A binder for this site has to cover a mostly β-strand surface where acidic, basic and greasy side chains lie close together, so that reaching one kind means living beside the others. The site belongs to a Novosphingobium protein containing a transcriptional coactivator p15 (PC4) C-terminal domain, and the binder is an antibody Fv. All structures and changes in binding described here are predictions, not measurements.

The target sequence: MSKHIIFERMHRGELLRVTQDTYKGTTFANFRRWYPKDGDWKAGSKGVTMPLDALPALTAALMAYHGLEVPDGLETGS

The starting antibody: VH: QVQLQESGPGLVAPSQSLSITCTVSGFSLSNSWVNWVRQPPGKGLEWLGMILSSGSTYYNSALKSRLSISKDNSKSQVFLKMNSLHTDDTARYYCARLEGKGLDYWGQGTTVTVSS VL: DIVLTQSPASLSASVGETVTITCRASGNIYGSLAWYQQKQGKSPQLLVYYASRLADGVPSRFSGSGSGTQYSLKINSLQPDDFGSYYCQHFSDSLSTFGGGTKLEIK

Co-folded model of the target and the binder:
């Protein structure tokens, strides 16, 4: 299993992460809370996954929500 | 073995910029956070800021306008830049690793003297 | 920003005594508090993390406790090697601050 950390933020002693995970040949986005355990950060049970190819559409939606111009091609979702 | 080592200019004139490099080994900057902390002579520890695994940065709010932290994961280096130096910025500057255990590994620090 | 207030600022004690250093936060830090020891001329060393967990290699005569806004470091049976400065630090909410420090002097 491999991870690439896209985003992270501490909140009330826990860690919110967005990662790209690869598990058994499948790559997906993982939005998840992490908590400290035994001197390490551990992924918690609270979170959601989505297909990695949904991230461009999510990015476009968030840019639009903030009133930003959405670049061509970002909304493909495929 | 986890190690961090700071390298800085030693003596810098007021109004100039400070640049310090933290070179790390024994861990990956893509999986760990690095903090910058300073200590003026005879005084306590002051947190300056940190850079997360993702590259996101957070700064001491009183110093934020003068600070910039960046890194190069491939070179295992973290960089601190501070603009518009004052004599009050004279201190020993540390980099330290943050994992789930707090700041568990520290460099030996580098002294920066701001004087004309 | 969360302010950490350490008490006392300085403390003198004899070998074999038990001392307690306190750290009060201006808001809830959810146990995200560490304690450090710094001997003169040296880098700080982690003693306690998450309020009560001992770092590797730290003697069991050190203990941390607390929650919410009130935290303590207790040192039982002081040894000559325990004198120096002690600092608390929080790291909740992506910002961090240190307490002002406590200088422990051995009589």
């Amino acid at each position: 299993m491999s991870k690439h950390i896209i985003f992270e933020r501490m909140h009330r002693g826990e860690l919110l992460r967005v990662t790209q995970d690869t598990y058994k040949g499948t790559t997906f986005a993982n939005f998840r809370r992490w908590y400290p355990k035994d001197g390490d950060w551990k992924a918690g049970s609270k979170g959601v996954t989505m297909p990695l190819d949904a991230l461009p559409a999510l990015t476009a939606a968030l840019m639009a929500y903030h009133g930003l111009e959405v670049p061509d091609g970002l909304e493909t979702g495929s | 073995q986890v190690q961090l080592q700071e390298s800085g200019p030693g003596l810098v004139a007021p109004s100039q910029s400070l640049s310090i490099t933290c070179t790390v080994s024994g861990f990956s900057l893509s999986n760990s956070w690095v903090n910058w902390v300073r200590q003026p002579p005879g005084k306590g520890l002051e947190w300056l800021g940190m850079i997360l695994s993702s590259g996101s940065t957070y700064y001491n709010s009183a110093l934020k306008s003068r600070l910039s932290i960046s890194k190069d994961n491939s070179k295992s280096q973290v960089f601190l830049k501070m603009n518009s130096l004052h004599t009050d910025d004279t201190a020993r500057y540390y980099c330290a690793r943050l994992e789930g255990k707090g700041l568990d590994y520290w460099g030996q620090g580098t002294t920066v003297t701001v004087s004309s | 920003d969360i302010v950490l207030t350490q008490s006392p600022a300085s403390l003198s004690a004899s070998v074999g005594e038990t001392v307690t250093i306190t750290c009060r936060a201006s808001g809830n830090i959810y146990g995200s508090l560490a304690w450090y020891q710094q001997k003169q001329g040296k880098s700080p060393q982690l003693l306690v993390y998450y309020a009560s967990r001992l770092a590797d290699g730290v003697p069991s005569r050190f203990s941390g406790s607390g929650s919410g806004t009130q935290y303590s470091l207790k040192i039982n049976s002081l040894q000559p090697d325990d004198f120096g400065s002690y600092y608390c630090q929080h790291f909740s909410d992506s910002l961090s601050t240190f307490g002002g420090g406590t200088k422990l002097e051995i009589k």

Residues are numbered sequentially along each chain, not by an antibody scheme. Each step is made on, and compared with, the baseline, the best design so far.

What happens when light-chain D93G removes a side chain from CDR-L3?

The modelled interface deteriorates, and the starting design remains the baseline. The aspartate hydrogen-bonds to the backbone of target R12. The variant cannot be placed reliably, so its contacts are unknown, though glycine may leave the loop too flexible.

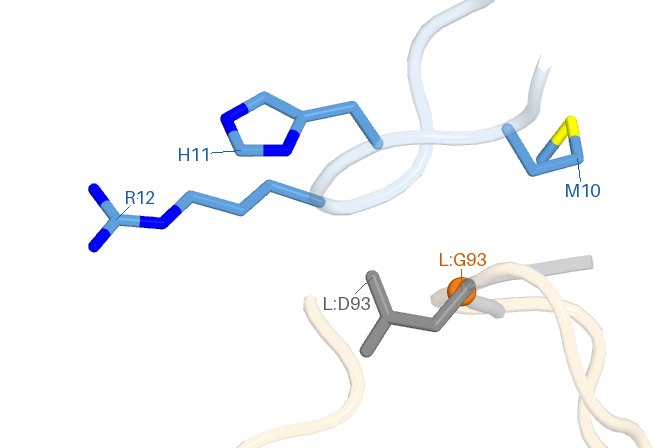
Light-chain D93G beside target M10, H11 and R12, with the old side chain gray, the new one orange and the target's residues blue. The close-ups each come from a single predicted structure, whose polar contacts are dashed; the discussion ignores those that don't recur across predictions.

How does the design respond to heavy-chain G100A in CDR-H3?

Its modelled interface improves, and the swap is kept. Glycine only grazes target G39, D40 and W41, whereas alanine rests against D40 and W41. The added methyl group probably fills a small gap and may also steady the loop.

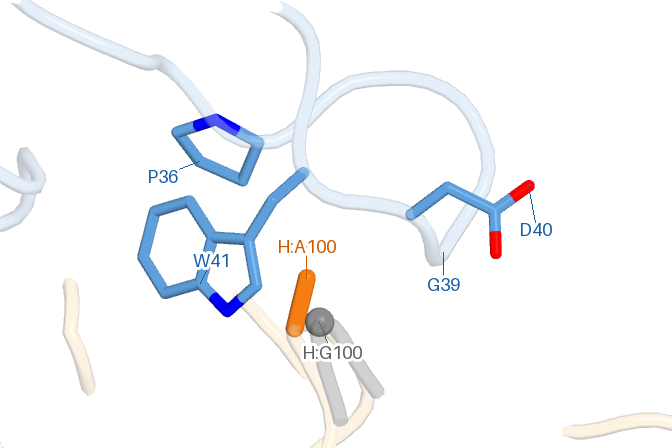
Heavy-chain G100A with target P36, G39, D40 and W41.

What comes of light-chain D93N+S94D, which moves an acid one place along CDR-L3?

The pair improves the modelled interface and joins the baseline. Position 93 gives up its hydrogen bond to the backbone of target R12. The new aspartate at 94 keeps serine's bond to the backbone of target M10, packs against R9 and M10, and forms a salt bridge with R9. That charge pairing is a plausible source of the gain, although the swaps are not tested separately.

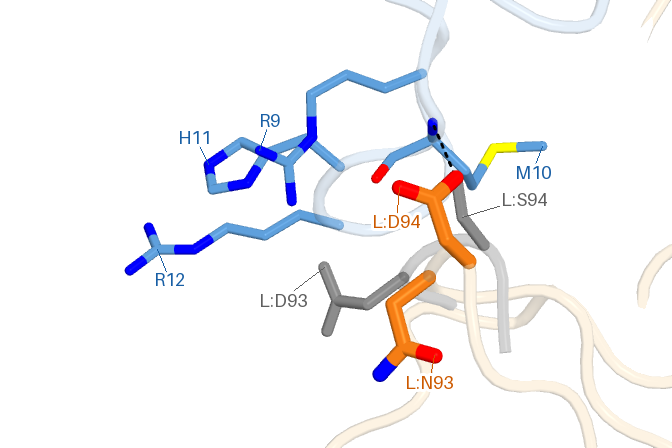
Light-chain D93N+S94D along target R9 to R12.

How does CDR-H2 fare with the longer side chains of heavy-chain S53N+S54K?

The modelled interface deteriorates, so both serines stay. Each uses its backbone to hydrogen-bond to target E8. Asparagine still bonds to E8, but lysine turns to target I5, lying against it and bonding to its backbone. Heavy-chain L52 also loses E8, while heavy-chain W33 picks up target R9. The new contacts apparently do not repay the disturbance around E8.

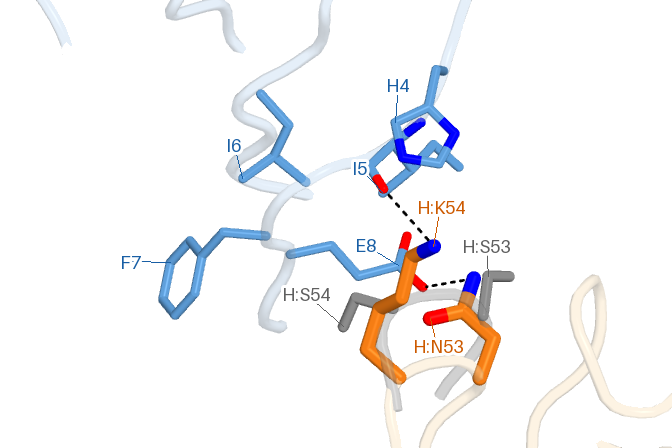
Heavy-chain S53N+S54K along target H4 to E8.

What is the effect of light-chain S92T+N93K in CDR-L3?

These swaps make the modelled interface deteriorate and are dropped. Light-chain S92 hydrogen-bonds, backbone to backbone, with target R12 and G13, whereas threonine merely brushes that stretch. Position 93 has only faint contact with target M10 either way. Threonine's branching may distort the backbone pairing, but lysine could share the blame.

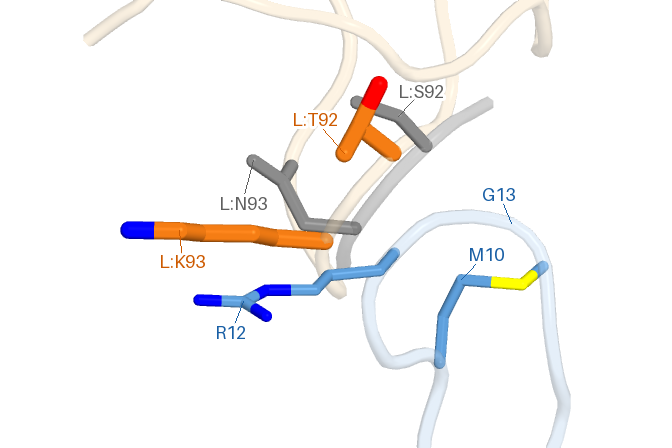
Light-chain S92T+N93K near target M10, R12 and G13.

What follows when heavy-chain W33I trades an aromatic ring in CDR-H1 for an aliphatic side chain?

The modelled interface holds about level, and the baseline keeps tryptophan. The ring hydrogen-bonds to target E8 and lies against E8, M10 and L15, while isoleucine retains only L15. New packing elsewhere may compensate, as heavy-chain S54 meets target F7 and heavy-chain A100 meets target P36.

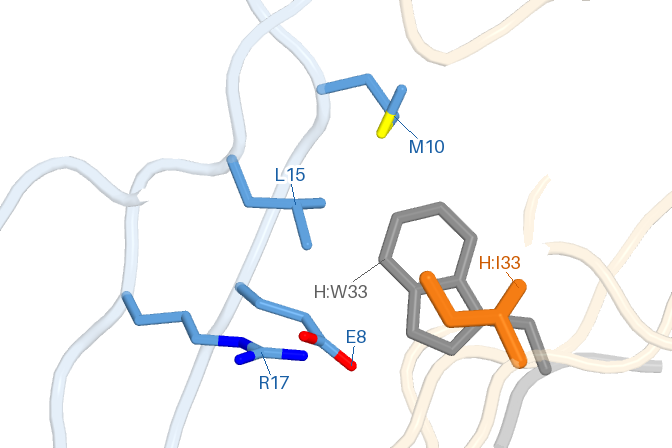
Heavy-chain W33I with target E8, M10, L15 and R17.

Where does light-chain R53K+N93D leave the design?

The modelled interface is essentially unchanged, and neither swap is kept. In CDR-L2, arginine skims target D38 and lysine finds no lasting partner. Aspartate at 93 only brushes target M10 and H11, much as asparagine brushes M10. Restoring this acid at no evident cost suggests that light-chain S94D drives the earlier paired gain.

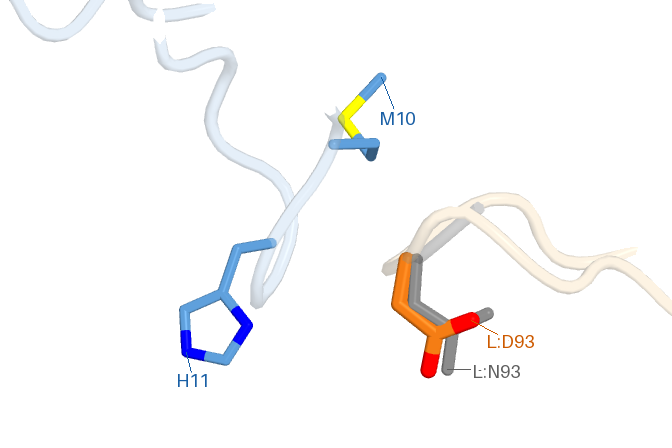
Light-chain N93D beside target M10 and H11.

What if all three light-chain CDRs change at once, through Y30D+Y50F+D94R?

The modelled interface deteriorates, and the set is discarded. Position 30 exchanges packing against target R12 for a salt bridge, and position 50 moves from target P36 to R12 and G13. Arginine at 94 loses the aspartate's hold on target R9 and M10, plausibly through repulsion by R9. The whole antibody shifts: heavy-chain N31 gains hydrogen bonds to target R17, D40 and the W41 backbone, while packing is lost at target G39 and D40. No single swap can be held responsible.

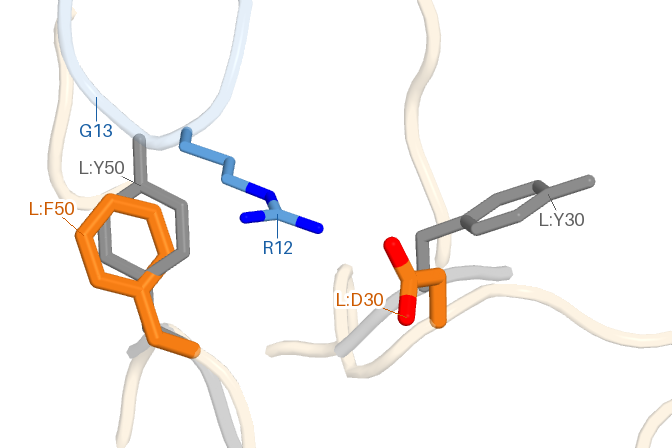
Light-chain Y30D+Y50F near target R12 and G13, with the old binder laid onto the new pose.

How do heavy-chain S56G + light-chain Y50P, in CDR-H2 and CDR-L2, compare with the baseline?

They leave the modelled interface much as it is and are not adopted. Heavy-chain position 56 has no stable target contact with either residue. Proline loses tyrosine's contact with target P36, and neighbouring light-chain Y49 lets go of target G39, so these contacts appear dispensable here.

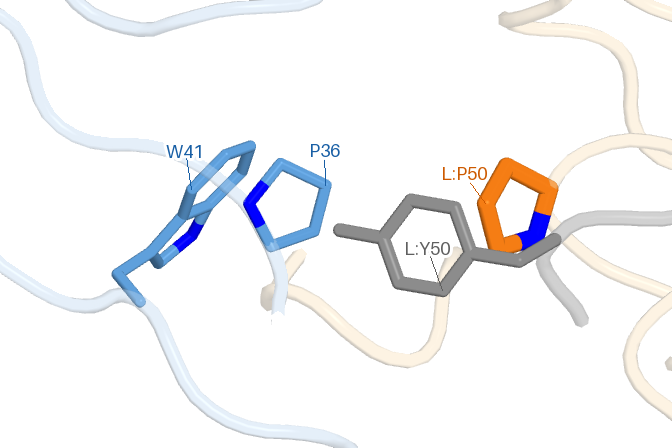
Light-chain Y50P with target P36 and W41.

What results from heavy-chain L52D+E99W + light-chain Y30N?

The modelled interface deteriorates sharply, and the baseline stands. Before the swaps, heavy-chain L52 leans on target E8, heavy-chain E99 in CDR-H3 grazes target W41, and light-chain Y30 lies against target R12. The variant has no dependable pose. An acid beside E8, a bulky tryptophan and the missing tyrosine ring are all possible causes.

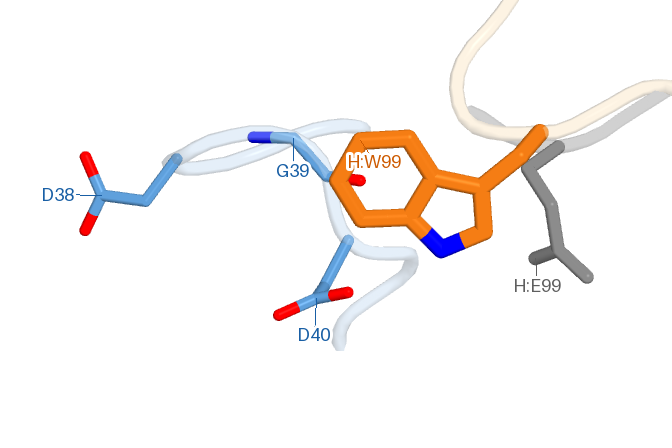
Heavy-chain E99W near target D38, G39 and D40, with the variant laid onto the baseline's pose.

What does a negative charge in CDR-H1, from heavy-chain S30D, do?

It makes no real difference to the modelled interface, and serine stays. Both residues only just reach target I5, which fits a position on the rim where a charge has no partner.

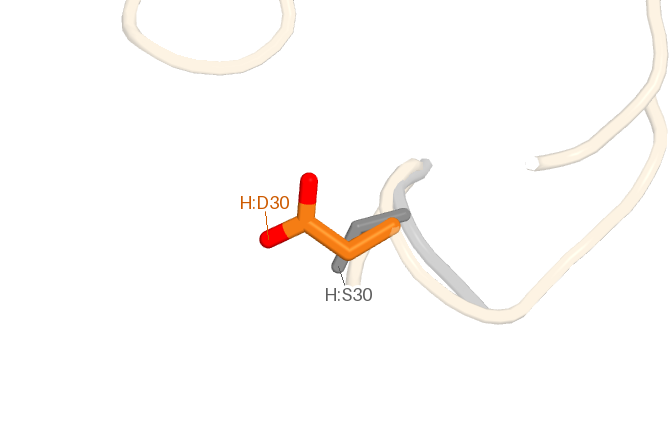
Heavy-chain S30D, with no target residue close enough to be drawn.

How does heavy-chain S54A+E99T, spanning CDR-H2 and CDR-H3, turn out?

The modelled interface improves, making this the new baseline. Alanine gives up serine's packing and backbone hydrogen bond with target E8 and sits lightly along I5 to E8. Threonine, like glutamate, hardly meets target W41. Elsewhere, light-chain R53 gains a salt bridge to target D38. The swapped residues' own contacts do not explain the gain. Relief of repulsion is one possibility, since heavy-chain E99 lies near target D40 in the starting design, but neither swap is isolated.

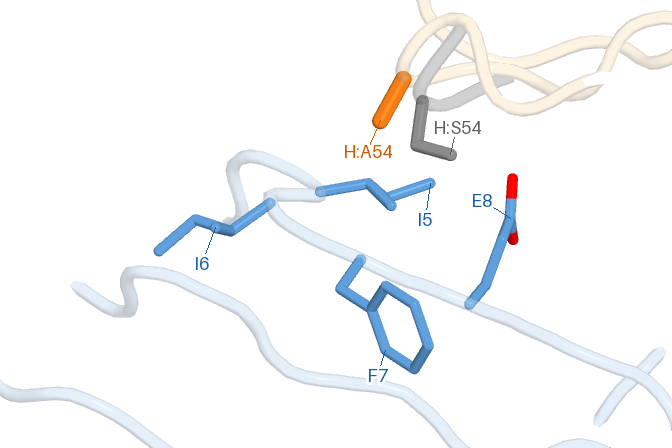
Heavy-chain S54A along target I5 to E8.

What does light-chain S92R+D94S do in CDR-L3?

The modelled interface deteriorates, and the pair is set aside. Arginine loses the backbone pairing with target R12 and G13. Serine keeps the bond to the target M10 backbone, but not the packing or the R9 salt bridge. Light-chain Y49 and R53 also release target G39 and D38. Fresh contacts with target M10, R12 and W41 seem insufficient to replace what is lost.

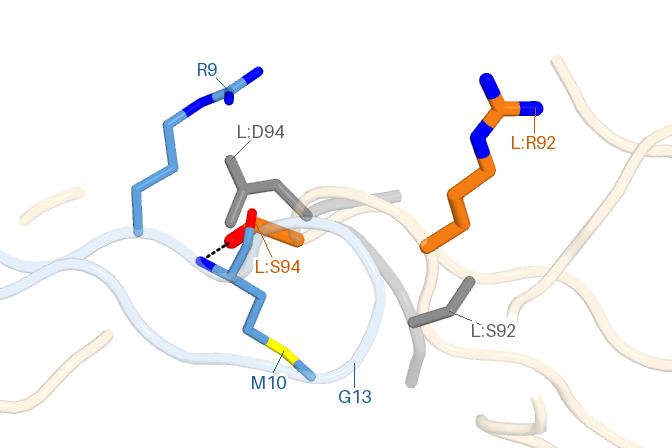
Light-chain S92R+D94S with target R9, M10 and G13.

What is the outcome of heavy-chain N31S in CDR-H1?

The modelled interface stays about the same, so the baseline does too. Asparagine has only glancing contact with target I5 and serine has none that persists, so there is probably little to lose.

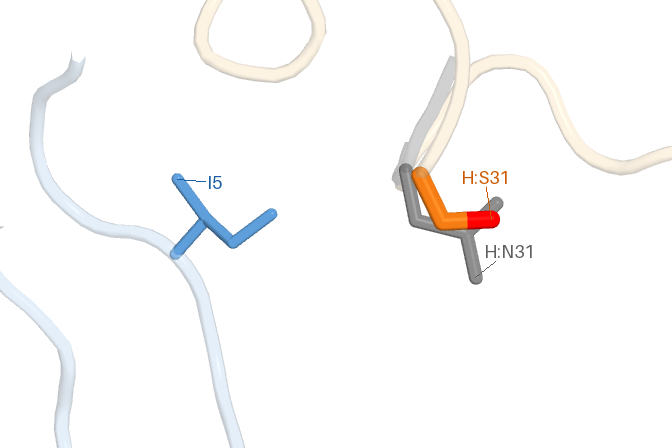
Heavy-chain N31S near target I5.

How does light-chain Y30K in CDR-L1 fare?

With lysine the modelled interface deteriorates, and tyrosine is retained. The ring packs against target R12, which lysine scarcely reaches. An aromatic face suits arginine's flat guanidinium group, whereas another positive charge is likely to be repelled. A new hydrogen bond from light-chain N93 to the R12 backbone does not make up the difference.

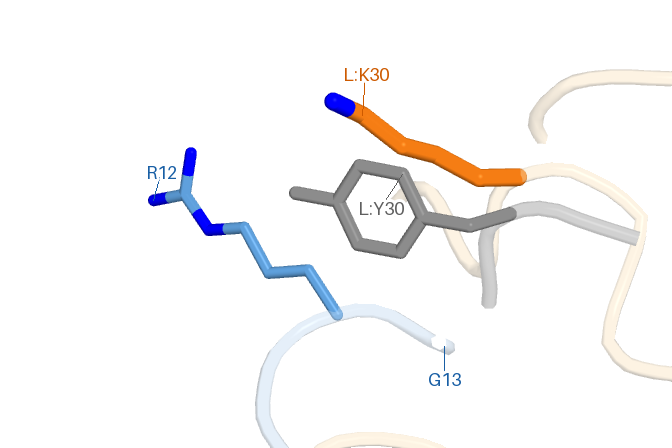
Light-chain Y30K beside target R12 and G13.

What happens with heavy-chain S30T+W33I + light-chain G31K, in CDR-H1 and CDR-L1?

The modelled interface improves, and all three swaps are carried forward. Threonine comes just within reach of target I5, and light-chain position 31 makes no lasting contact before or after. Isoleucine keeps tryptophan's packing against target E8 but loses the hydrogen bond and the contacts with M10 and L15. Heavy-chain L52 and A54 gain packing against target R9 and I6 respectively, while light-chain D94 loses its packing against R9. CDR-H2 may be settling closer, but W33I alone is neutral on an earlier baseline, so the credit belongs to the combination.

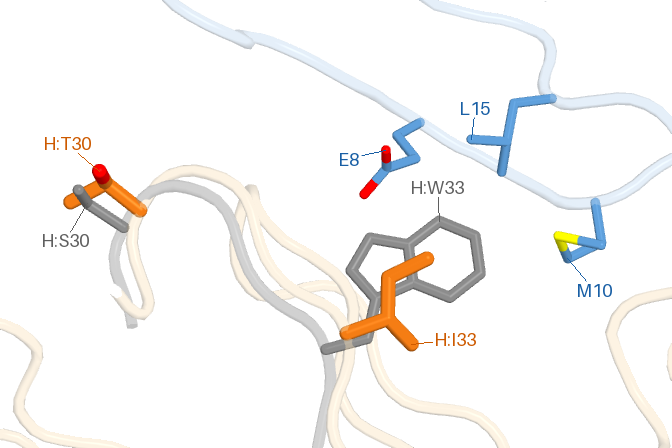
Heavy-chain S30T+W33I with target E8, M10 and L15.

What comes of heavy-chain A100Y + light-chain Y30Q+Y49K?

The modelled interface deteriorates severely, and none of the swaps is kept. In the baseline, heavy-chain A100 nestles among target P36, G39, D40 and W41, light-chain Y30 covers target R12, and light-chain Y49, a framework residue, rests on target G39. No trustworthy pose emerges for the variant. Tyrosine probably overfills alanine's niche, though losing the two light-chain rings may also matter.

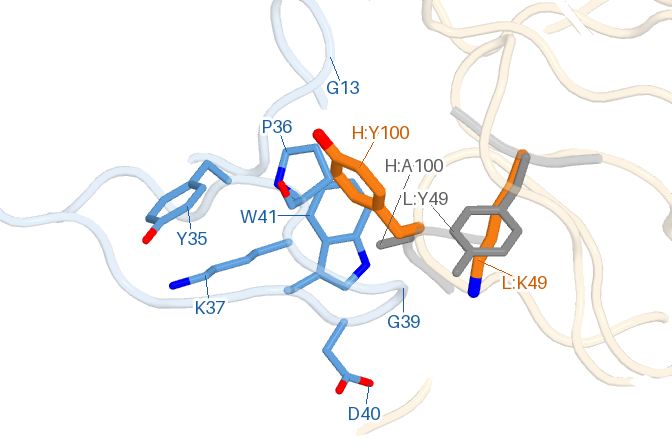
Heavy-chain A100Y + light-chain Y49K near target P36, G39, D40 and W41, with the variant laid onto the baseline's pose.

The best design overall carries heavy-chain S30T+W33I+S54A+E99T+G100A and light-chain G31K+D93N+S94D. Its modelled interface improves greatly on that of the start and is predicted with confidence.

Its sequence: VH: QVQLQESGPGLVAPSQSLSITCTVSGFSLTNSIVNWVRQPPGKGLEWLGMILSAGSTYYNSALKSRLSISKDNSKSQVFLKMNSLHTDDTARYYCARLTAKGLDYWGQGTTVTVSS VL: DIVLTQSPASLSASVGETVTITCRASGNIYKSLAWYQQKQGKSPQLLVYYASRLADGVPSRFSGSGSGTQYSLKINSLQPDDFGSYYCQHFSNDLSTFGGGTKLEIK

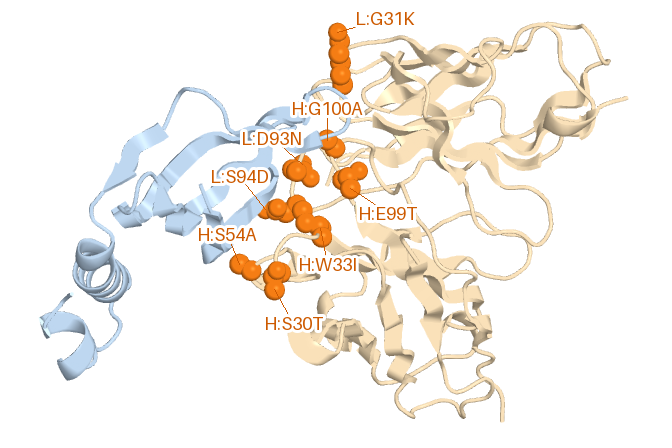
The whole final complex, with the target pale blue, the binder pale orange and the side chains that differ from the start as orange spheres.

Against this target, the predictions favor a light chain that grips the stretch from R9 to G13. That means aspartate at light-chain 94 to pair with target R9, serine at light-chain 92 for backbone bonding with target R12 and G13, and an aromatic ring at light-chain 30 against R12. Light-chain F91 and heavy-chain M50 cover target M10, though neither is varied.

On the heavy chain, they favor a small nonpolar side chain at 100 for the niche formed by target P36, G39, D40 and W41. Compact, uncharged residues at heavy-chain 52 to 54 suit the strand around target E8, and heavy-chain 33 accepts isoleucine as well as tryptophan. More tentatively, the acidic loop holding target D38 and D40 suits a small neutral residue at heavy-chain 99 and arginine at light-chain 53.

The predictions disfavor glycine at light-chain 93 and lysine at light-chain 30. On the weaker evidence of combined swaps, they also argue against a positive charge facing target R9, an acid beside target E8, bulky rings at heavy-chain 99 or 100, and larger side chains at light-chain 92 or heavy-chain 53 and 54.